Side-chain changes in a minibinder against a Flavobacteriales ABC transporter ATPase

An arginine in a surface loop, flanked by hydrophobic residues, marks the site considered here on an ABC transporter ATPase from a Flavobacteriales bacterium. The binder is a helical protein of 66 residues. All structures and all effects on binding are computed, and none has been tested by experiment.

Target sequence: MQQIYKNLFPDLPGHCRVWIYTSNRIISSIESQEILKEIKSFVGSWQTHQKSLNADGTILLDRCLVFAVDEEIQSISGCSIDSSVKFVKSIGQKYNIDFFNRLNILLLKDENPLMVSYHELNNYKDAYLFNPNVETLAKMRSEWIVPVLDSTFI

Starting binder sequence: MEMTEAEFEEAMRDYIALFRLQFRDPEEGNRALDEFQRSERFRAFVRYGKRNPDALEEFLRLVREL

This is the structural model for those sequences.
């Protein structure tokens, strides 16, 4: 299970810090294509002033915006999280999506993604969840999907 | 790094308050939750909950009220 995303952002080192923003709805294929272009333009702006900046972003499962940044090359801590939050807010306003409700949990049940509320989680003890609290790209590549019963979510 | 019962109850209330913050101020709530969920305090909270099922059940009950 944990190897599905082992090649996520393959040009970035595993120590990159990761942020995951989970949608409150399924994002259409057309919307996802548009949002992906906006994400790539946004992260490209991080690289404009620092040619060796290792950062990337994408949309996964038509449900999650994901950003990764190599903090060892750039001192971009508080600045990058603030700018990514403002960017994601603008996407949410444009497409009428709430990316900031961390009670929205993405599960994997019978090989299918399923969005549930946190308070329903006890009904899905036999499922896996996509852990929104992975700290690094290495952890996301290997440990993003965990059994509900083994998750740090609870 | 071991959390006491009192420290767990305080962290539980703080965590619930952060979820409530996100409904009032989504940007600040998301920032505060991200910071908390990456902290040693959160890791201790999780460890305590796994070792103490009744405490975890109380937390889940409070989450259901959000």
């Amino acid at each position: 299970m944990q190897q599905i995303y082992k090649n996520l952002f393959p040009d970035l080192p595993g120590h990159c810090r990761v942020w995951i923003y989970t949608s409150n709805r399924i994002i259409s294929s057309i919307e996802s294509q548009e949002i992906l272009k906006e994400i790539k333009s946004f992260v490209g702006s991080w690289q404009t002033h620092q040619k060796s900046l290792n950062a990337d972003g994408t949309i996964l499962l038509d449900r999650c915006l994901v950003f990764a940044v190599d903090e060892e090359i750039q001192s971009i801590s508080g600045c990058s999280i603030d700018s990514s939050v403002k960017f994601v807010k603008s996407i949410g306003q444009k497409y009428n999506i709430d990316f900031f409700n961390r009670l929205n949990i993405l599960l994997l049940k019978d090989e299918n993604p399923l969005m549930v509320s946190y308070h329903e989680l006890n009904n899905y003890k036999d499922a896996y969840l996509f852990n929104p609290n992975v700290e690094t790209l290495a952890k996301m590549r290997s440990e993003w999907i965990v059994p509900v019963l083994d998750s740090t979510f609870i | 790094m071991e959390m006491t019962e009192a420290e767990f109850e305080e962290a539980m209330r703080d965590y619930i308050a952060l979820f409530r913050l996100q409904f009032r101020d989504p940007e600040e709530g998301n920032r505060a939750l991200d910071e908390f969920q990456r902290s040693e305090r959160f890791r201790a909270f999780v460890r305590y909950g796994k070792r103490n099922p009744d405490a975890l059940e109380e937390f889940l009950r409070l989450v259901r009220e959000l």

That arginine is target R102. In the starting design, binder helix 1 lies against it and L103, while helix 2 runs past target F100, R102, V85 and I81. Helices 3 and 4 reach the target's C-terminal loop, and helix 4 also meets Y118. Mutations always refer to the binder, and each candidate is made from, and compared with, the best design so far.

The first candidate, E27R/K50M, is predicted to be a poorer binder than the starting design. Binder E27 in helix 2 forms a salt bridge with target K89, and K50 in helix 3 hydrogen-bonds to the backbone of target D150. The variant cannot be placed reliably, but arginine would bring a positive charge toward K89, and methionine cannot donate that hydrogen bond. Both mutations are dropped.

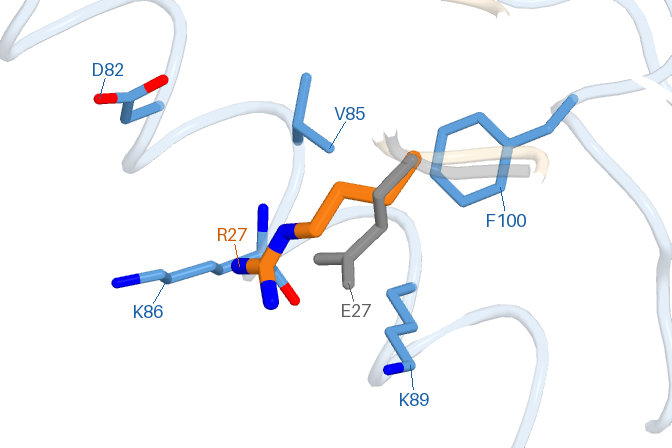
E27R overlaid on the earlier pose near target V85, K86 and K89, with the old side chain gray, the new one orange and target residues blue. These views use one predicted model apiece and draw its polar contacts as dashes; only those that persist from model to model count as bonds in the text.

F23M/V46N produces much looser predicted binding and is discarded. Binder F23 in helix 1 rests on target L103, and V46 in helix 3 on T152. No dependable pose emerges, so one can only infer that a flexible methionine, a polar asparagine or both fit less well than the compact hydrophobic groups they replace.

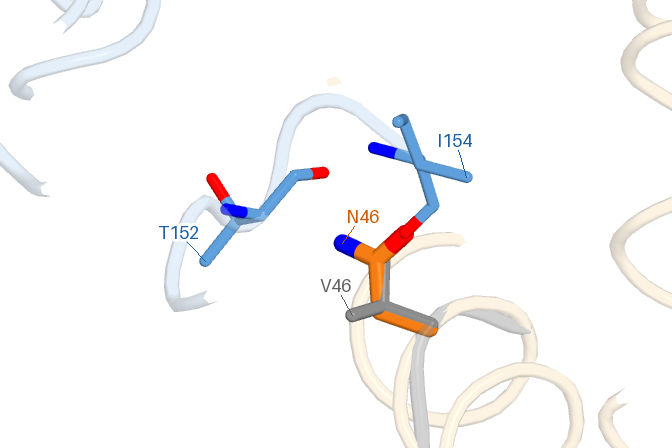
V46N overlaid on the earlier pose beside target T152 and I154.

Modeling suggests that F59Y/L66I greatly hinders recognition of the target. Binder F59 in helix 4 only grazes target Y118, and the terminal L66 leans on L103. The variant's position is uncertain, and these modest contacts do not explain so large a loss. The starting design is retained.

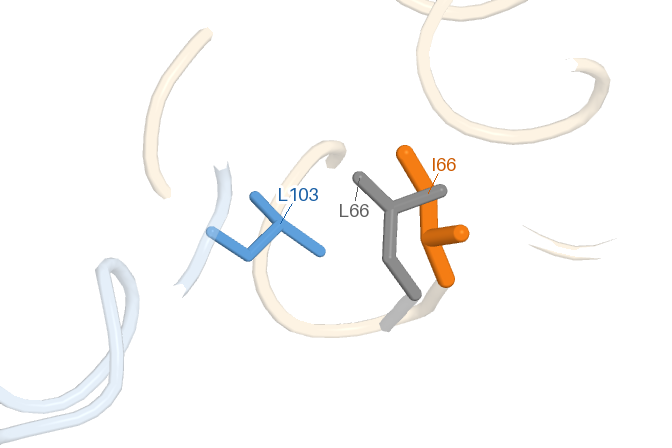
L66I overlaid on the earlier pose beside target L103.

In the N30V/R64K variant, the predicted interaction is greatly strengthened. Binder N30 in helix 2 touches target F100 and hydrogen-bonds to R102; valine gives up the bond but stays against F100. In helix 4, K64 settles on target H119, which the arginine scarcely reached, and elsewhere binder Q22 gains contact with F100. A nonpolar group may suit the aromatic surface facing position 30, although the two mutations cannot be separated. This becomes the best design so far.

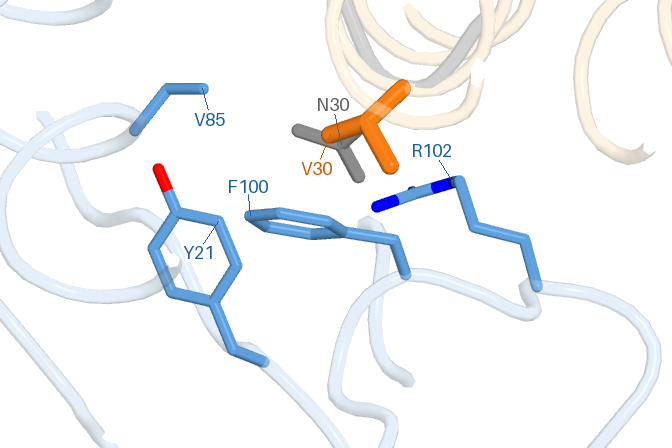
N30V among target Y21, V85, F100 and R102.

Against that design, I16V/V30W/Q37E is predicted to give a better binder. Where valine reached only F100, W30 spreads across target W19, Y21, I81, V85, F100 and R102. Further along helix 2, Q37 hydrogen-bonds to R102, whereas E37 forms a salt bridge with it and hydrogen-bonds to target N133. Binder D34 now pairs with R102 as well. Position 16 in helix 1 has no persistent target contact in either form. Filling a hydrophobic pocket and balancing the arginine's charge are both plausible contributions, and all three mutations are carried forward.

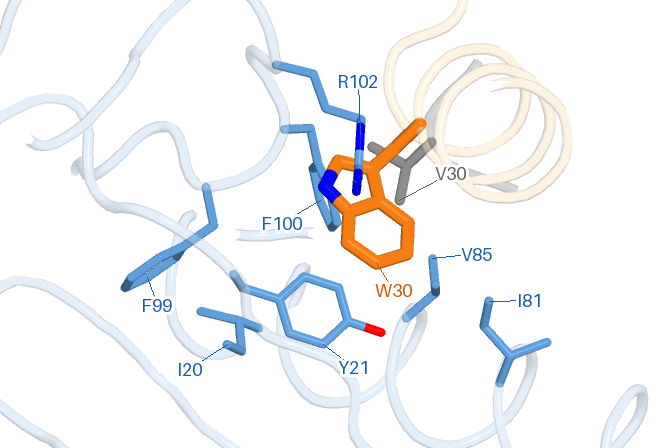
V30W surrounded by target Y21, I81, V85, F100 and R102.

R38K/L56F/E57Q produces roughly equivalent predicted binding and is not adopted. Binder R38 in helix 2 hydrogen-bonds to the backbone of target V18 and V134 but lies near the positive R17. Lysine, resting on N133 and E135, loses both the bonds and that close approach of like charges, which may offset each other. In helix 4, F56 preserves the contact with target I154 and Q57 the hydrogen bond to N122.

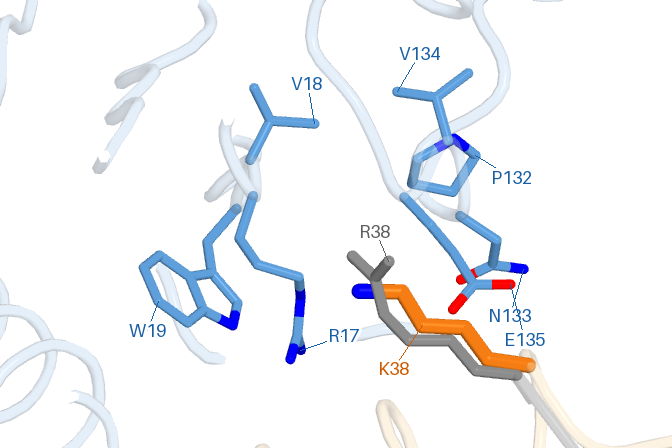
R38K near target R17, V18, N133, V134 and E135.

The calculations suggest that W30N/R38Q severely impairs recognition, so it is set aside. The variant has no reliable pose. Asparagine is too small and polar to cover the pocket that W30 occupies, and glutamine lacks the reach and charge with which R38 meets the target backbone. The starting design does adopt a pose with N30, so the tryptophan's removal may not be the whole explanation.

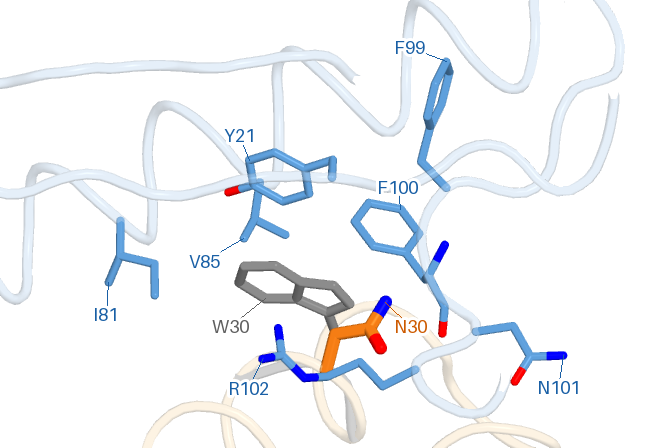
W30N overlaid on the earlier pose among target Y21, I81, V85, F100 and R102.

In the Y15W/L56H variant, the computed interaction is greatly weakened. Binder position 15 in helix 1 still touches target Y118, and position 56 still touches I154, but binder Q22 loses contact with F100 and R38 with N133. Histidine may be too polar a partner for isoleucine, or the larger tryptophan may shift the binder; the contacts do not settle which. Neither mutation is kept.

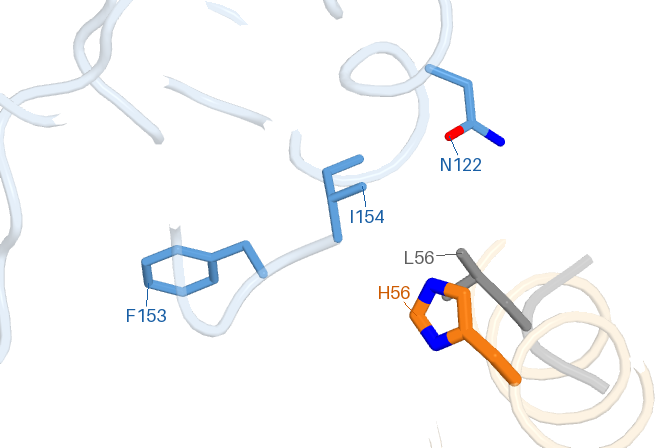
L56H near target N122, F153 and I154.

F19Y/L56E is predicted to leave a much poorer binder and is also dropped. Binder F19 in helix 1 spans target R102, L103 and Y118. Tyrosine keeps the first two but loses Y118, as does the neighboring Y15, while E56 hardly reaches I154. Both mutations put polar groups against largely nonpolar surfaces, which probably costs hydration without a compensating bond.

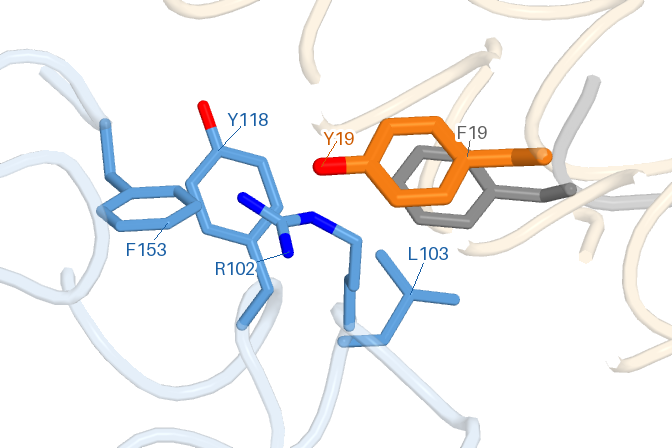
F19Y among target R102, L103, Y118 and F153.

L56N/E57K gives looser predicted binding, leaving the best design so far unchanged. N56 only brushes target I154, and K57 abandons the hydrogen bond that glutamate made with N122. Binder V46 also comes away from target F153 and I154. Polar replacements at 56 have each appeared in weaker candidates while phenylalanine was tolerated, which suggests a need for a hydrophobic side chain, though each came with other mutations.

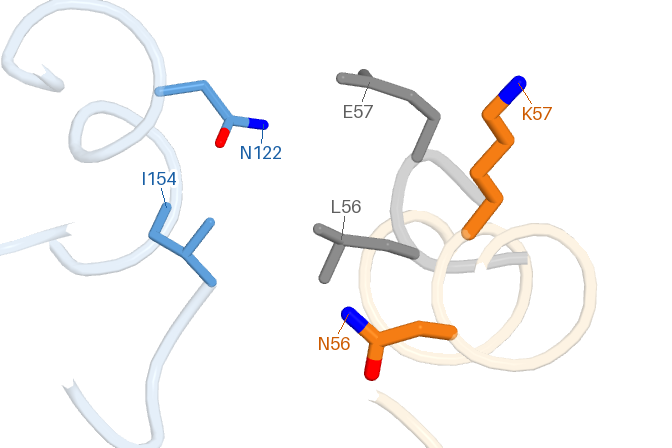
L56N and E57K beside target N122 and I154.

Modeling indicates that E37T/K64Q/L66Y strongly hinders recognition. T37 touches target N133 but has neither the salt bridge to R102 nor the hydrogen bond of E37. Q64 remains on H119, whereas Y66 loses the leucine's hold on L103. Binder Y15 trades Y118 for hydrogen bonds to the target's C-terminal backbone, and these evidently fail to compensate. The candidate is discarded.

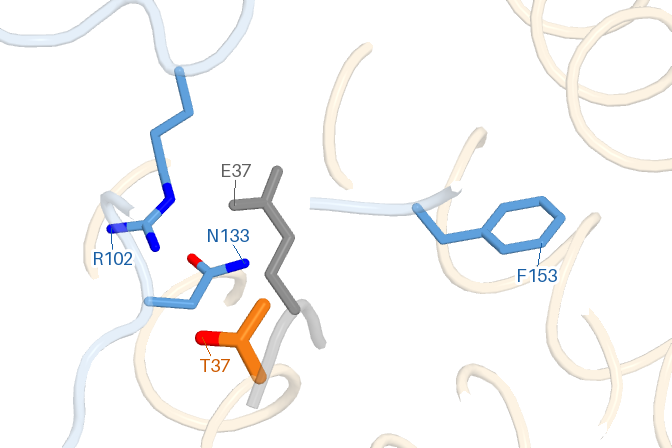
E37T near target R102, N133 and F153.

With F19L/E27D, the predicted interaction is greatly weakened, and neither mutation is retained. L19 touches only target L103, giving up R102 and Y118. D27 keeps the salt bridge with K89 but loses the glutamate's contacts with V85 and F100. Each replacement preserves the general chemistry while reducing size, so reach appears to matter at one or both positions.

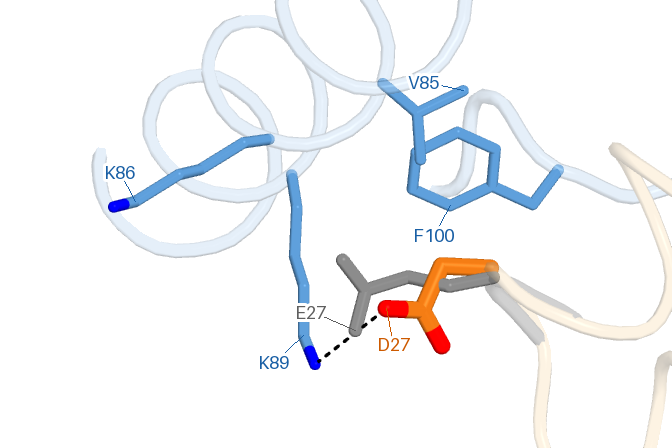
E27D near target V85, K86, K89 and F100.

F23Y/D34E is predicted to leave binding essentially unchanged, and the best design so far stands. Y23 makes only marginal contact with target L103, which F23 sits against. In helix 2, E34 still touches R102, but its salt bridge moves from that arginine to target R17. With a positive partner available either way, position 34 seems to accept both acids.

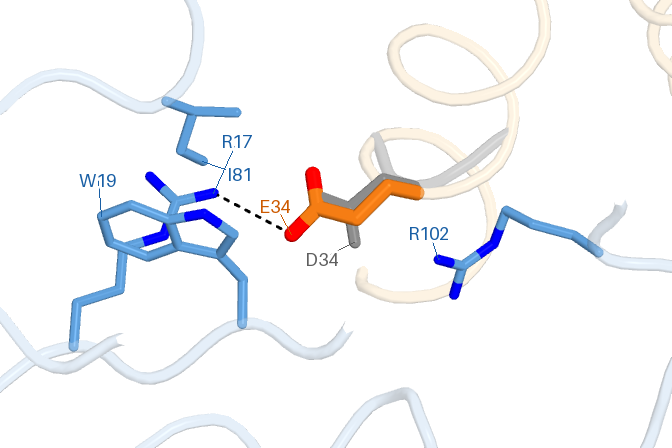
D34E near target R17, W19, I81 and R102.

E37I/R43M/L60M produces looser computed binding and is not taken further. I37 lies against target N133 but cannot pair with R102. In helix 4, L60 contacts target Y118, H119 and N122, whereas methionine retains only Y118. Position 43 in helix 3 is at the fringe of target E135 both before and after. The missing salt bridge and the reduced packing at 60 are the likelier causes.

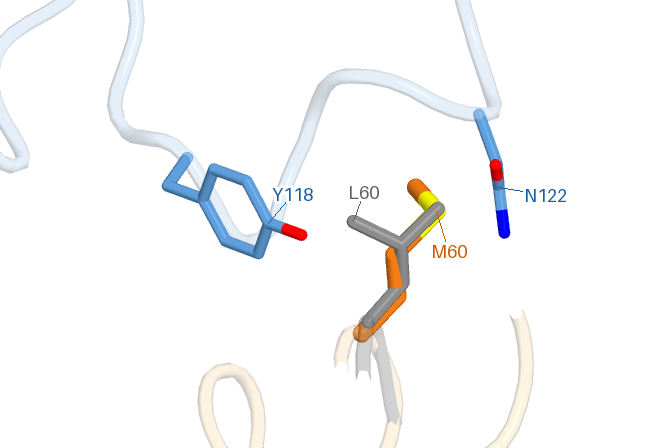
L60M beside target Y118 and N122, with the old binder overlaid on the new pose.

The calculations suggest that E10R/M12R enhances recognition, and it becomes the best design so far. Both positions lie in helix 1, and neither makes lasting contact with the target before or after mutation. Elsewhere, binder K50 loses a hydrogen bond to the backbone of target S151. The contacts do not explain the gain; an effect on the binder's overall charge or helix stability is possible.

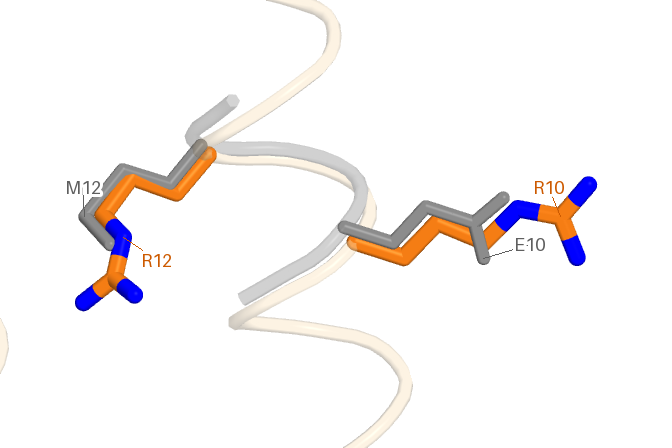
E10R and M12R, with no target residue close enough to be drawn.

In the D34N/R38M/F42L variant, the predicted interaction is greatly weakened, and no trustworthy pose is found. Asparagine would remove the charge that D34 offers target R102, and methionine cannot reproduce the hydrogen bonds from R38 to the backbone of V18 and V134. In helix 3, leucine replaces a ring that lies against target F153. Any of these could contribute, and none is kept.

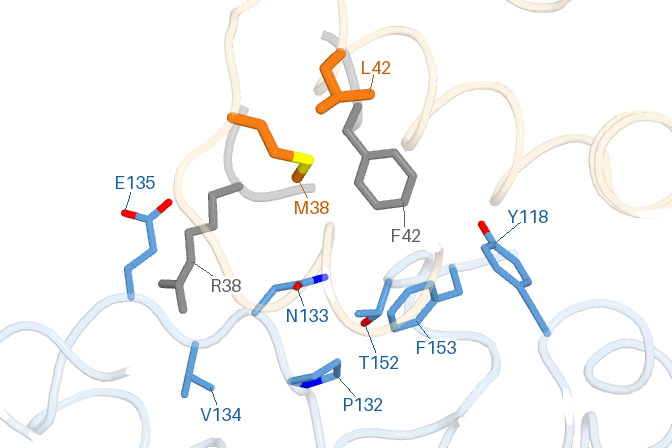
R38M and F42L overlaid on the earlier pose near target N133, V134, E135 and F153.

E37S/K64S is predicted to give a poorer binder and is dropped. S37 touches target N133 without the salt bridge to R102, while S64 still contacts H119. Threonine, isoleucine and serine at 37 all forfeit that bridge and all occur in weaker candidates. This is consistent with a need for a long polar side chain that reaches R102, although no candidate changes position 37 alone.

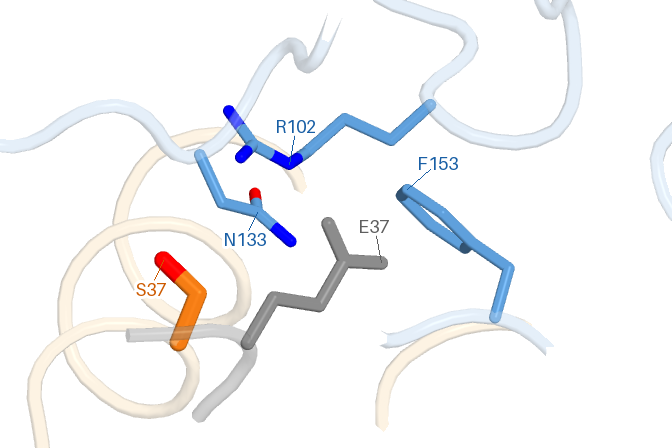
E37S near target R102, N133 and F153.

The best design overall carries E10R/M12R/I16V/N30W/Q37E/R64K. It is predicted to bind far better than the starting design, and its interface is modeled with confidence.

Final binder sequence: MEMTEAEFERARRDYVALFRLQFRDPEEGWRALDEFERSERFRAFVRYGKRNPDALEEFLRLVKEL

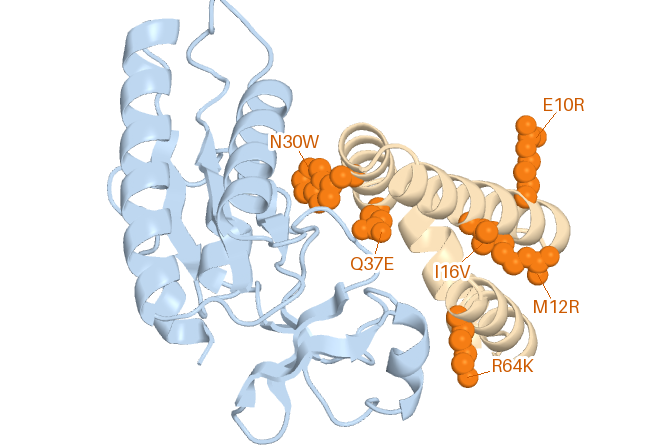
The final complex, with the target pale blue, the binder pale orange and side chains that differ from the start shown as orange spheres.

Because mutations were made in groups, the preferences of single positions remain inferences. The predictions favor a binder whose helix 2 places a large hydrophobic side chain, tryptophan at 30, against target W19, Y21, I81, V85 and F100, with glutamate at 37 and an acid at 34 beside R102. They also favor glutamate at 27 for target K89, and arginine or lysine at 38 near N133. Around this center, the favored design has phenylalanine at 19 spanning target R102, L103 and Y118, an aromatic ring at 23, leucine or phenylalanine at 56 against I154, and leucine at 60 and lysine at 64 against H119. Binder F42 and V46 cover the target's C-terminal loop, and arginines at 10 and 12 are favored without any steady contact. The changes to avoid, by these predictions, are polar groups at 19, 46 or 56, short uncharged side chains at 37, loss of the charges at 34 and 38, reversal of the charge at 27, and smaller side chains at 19, 27 or 30.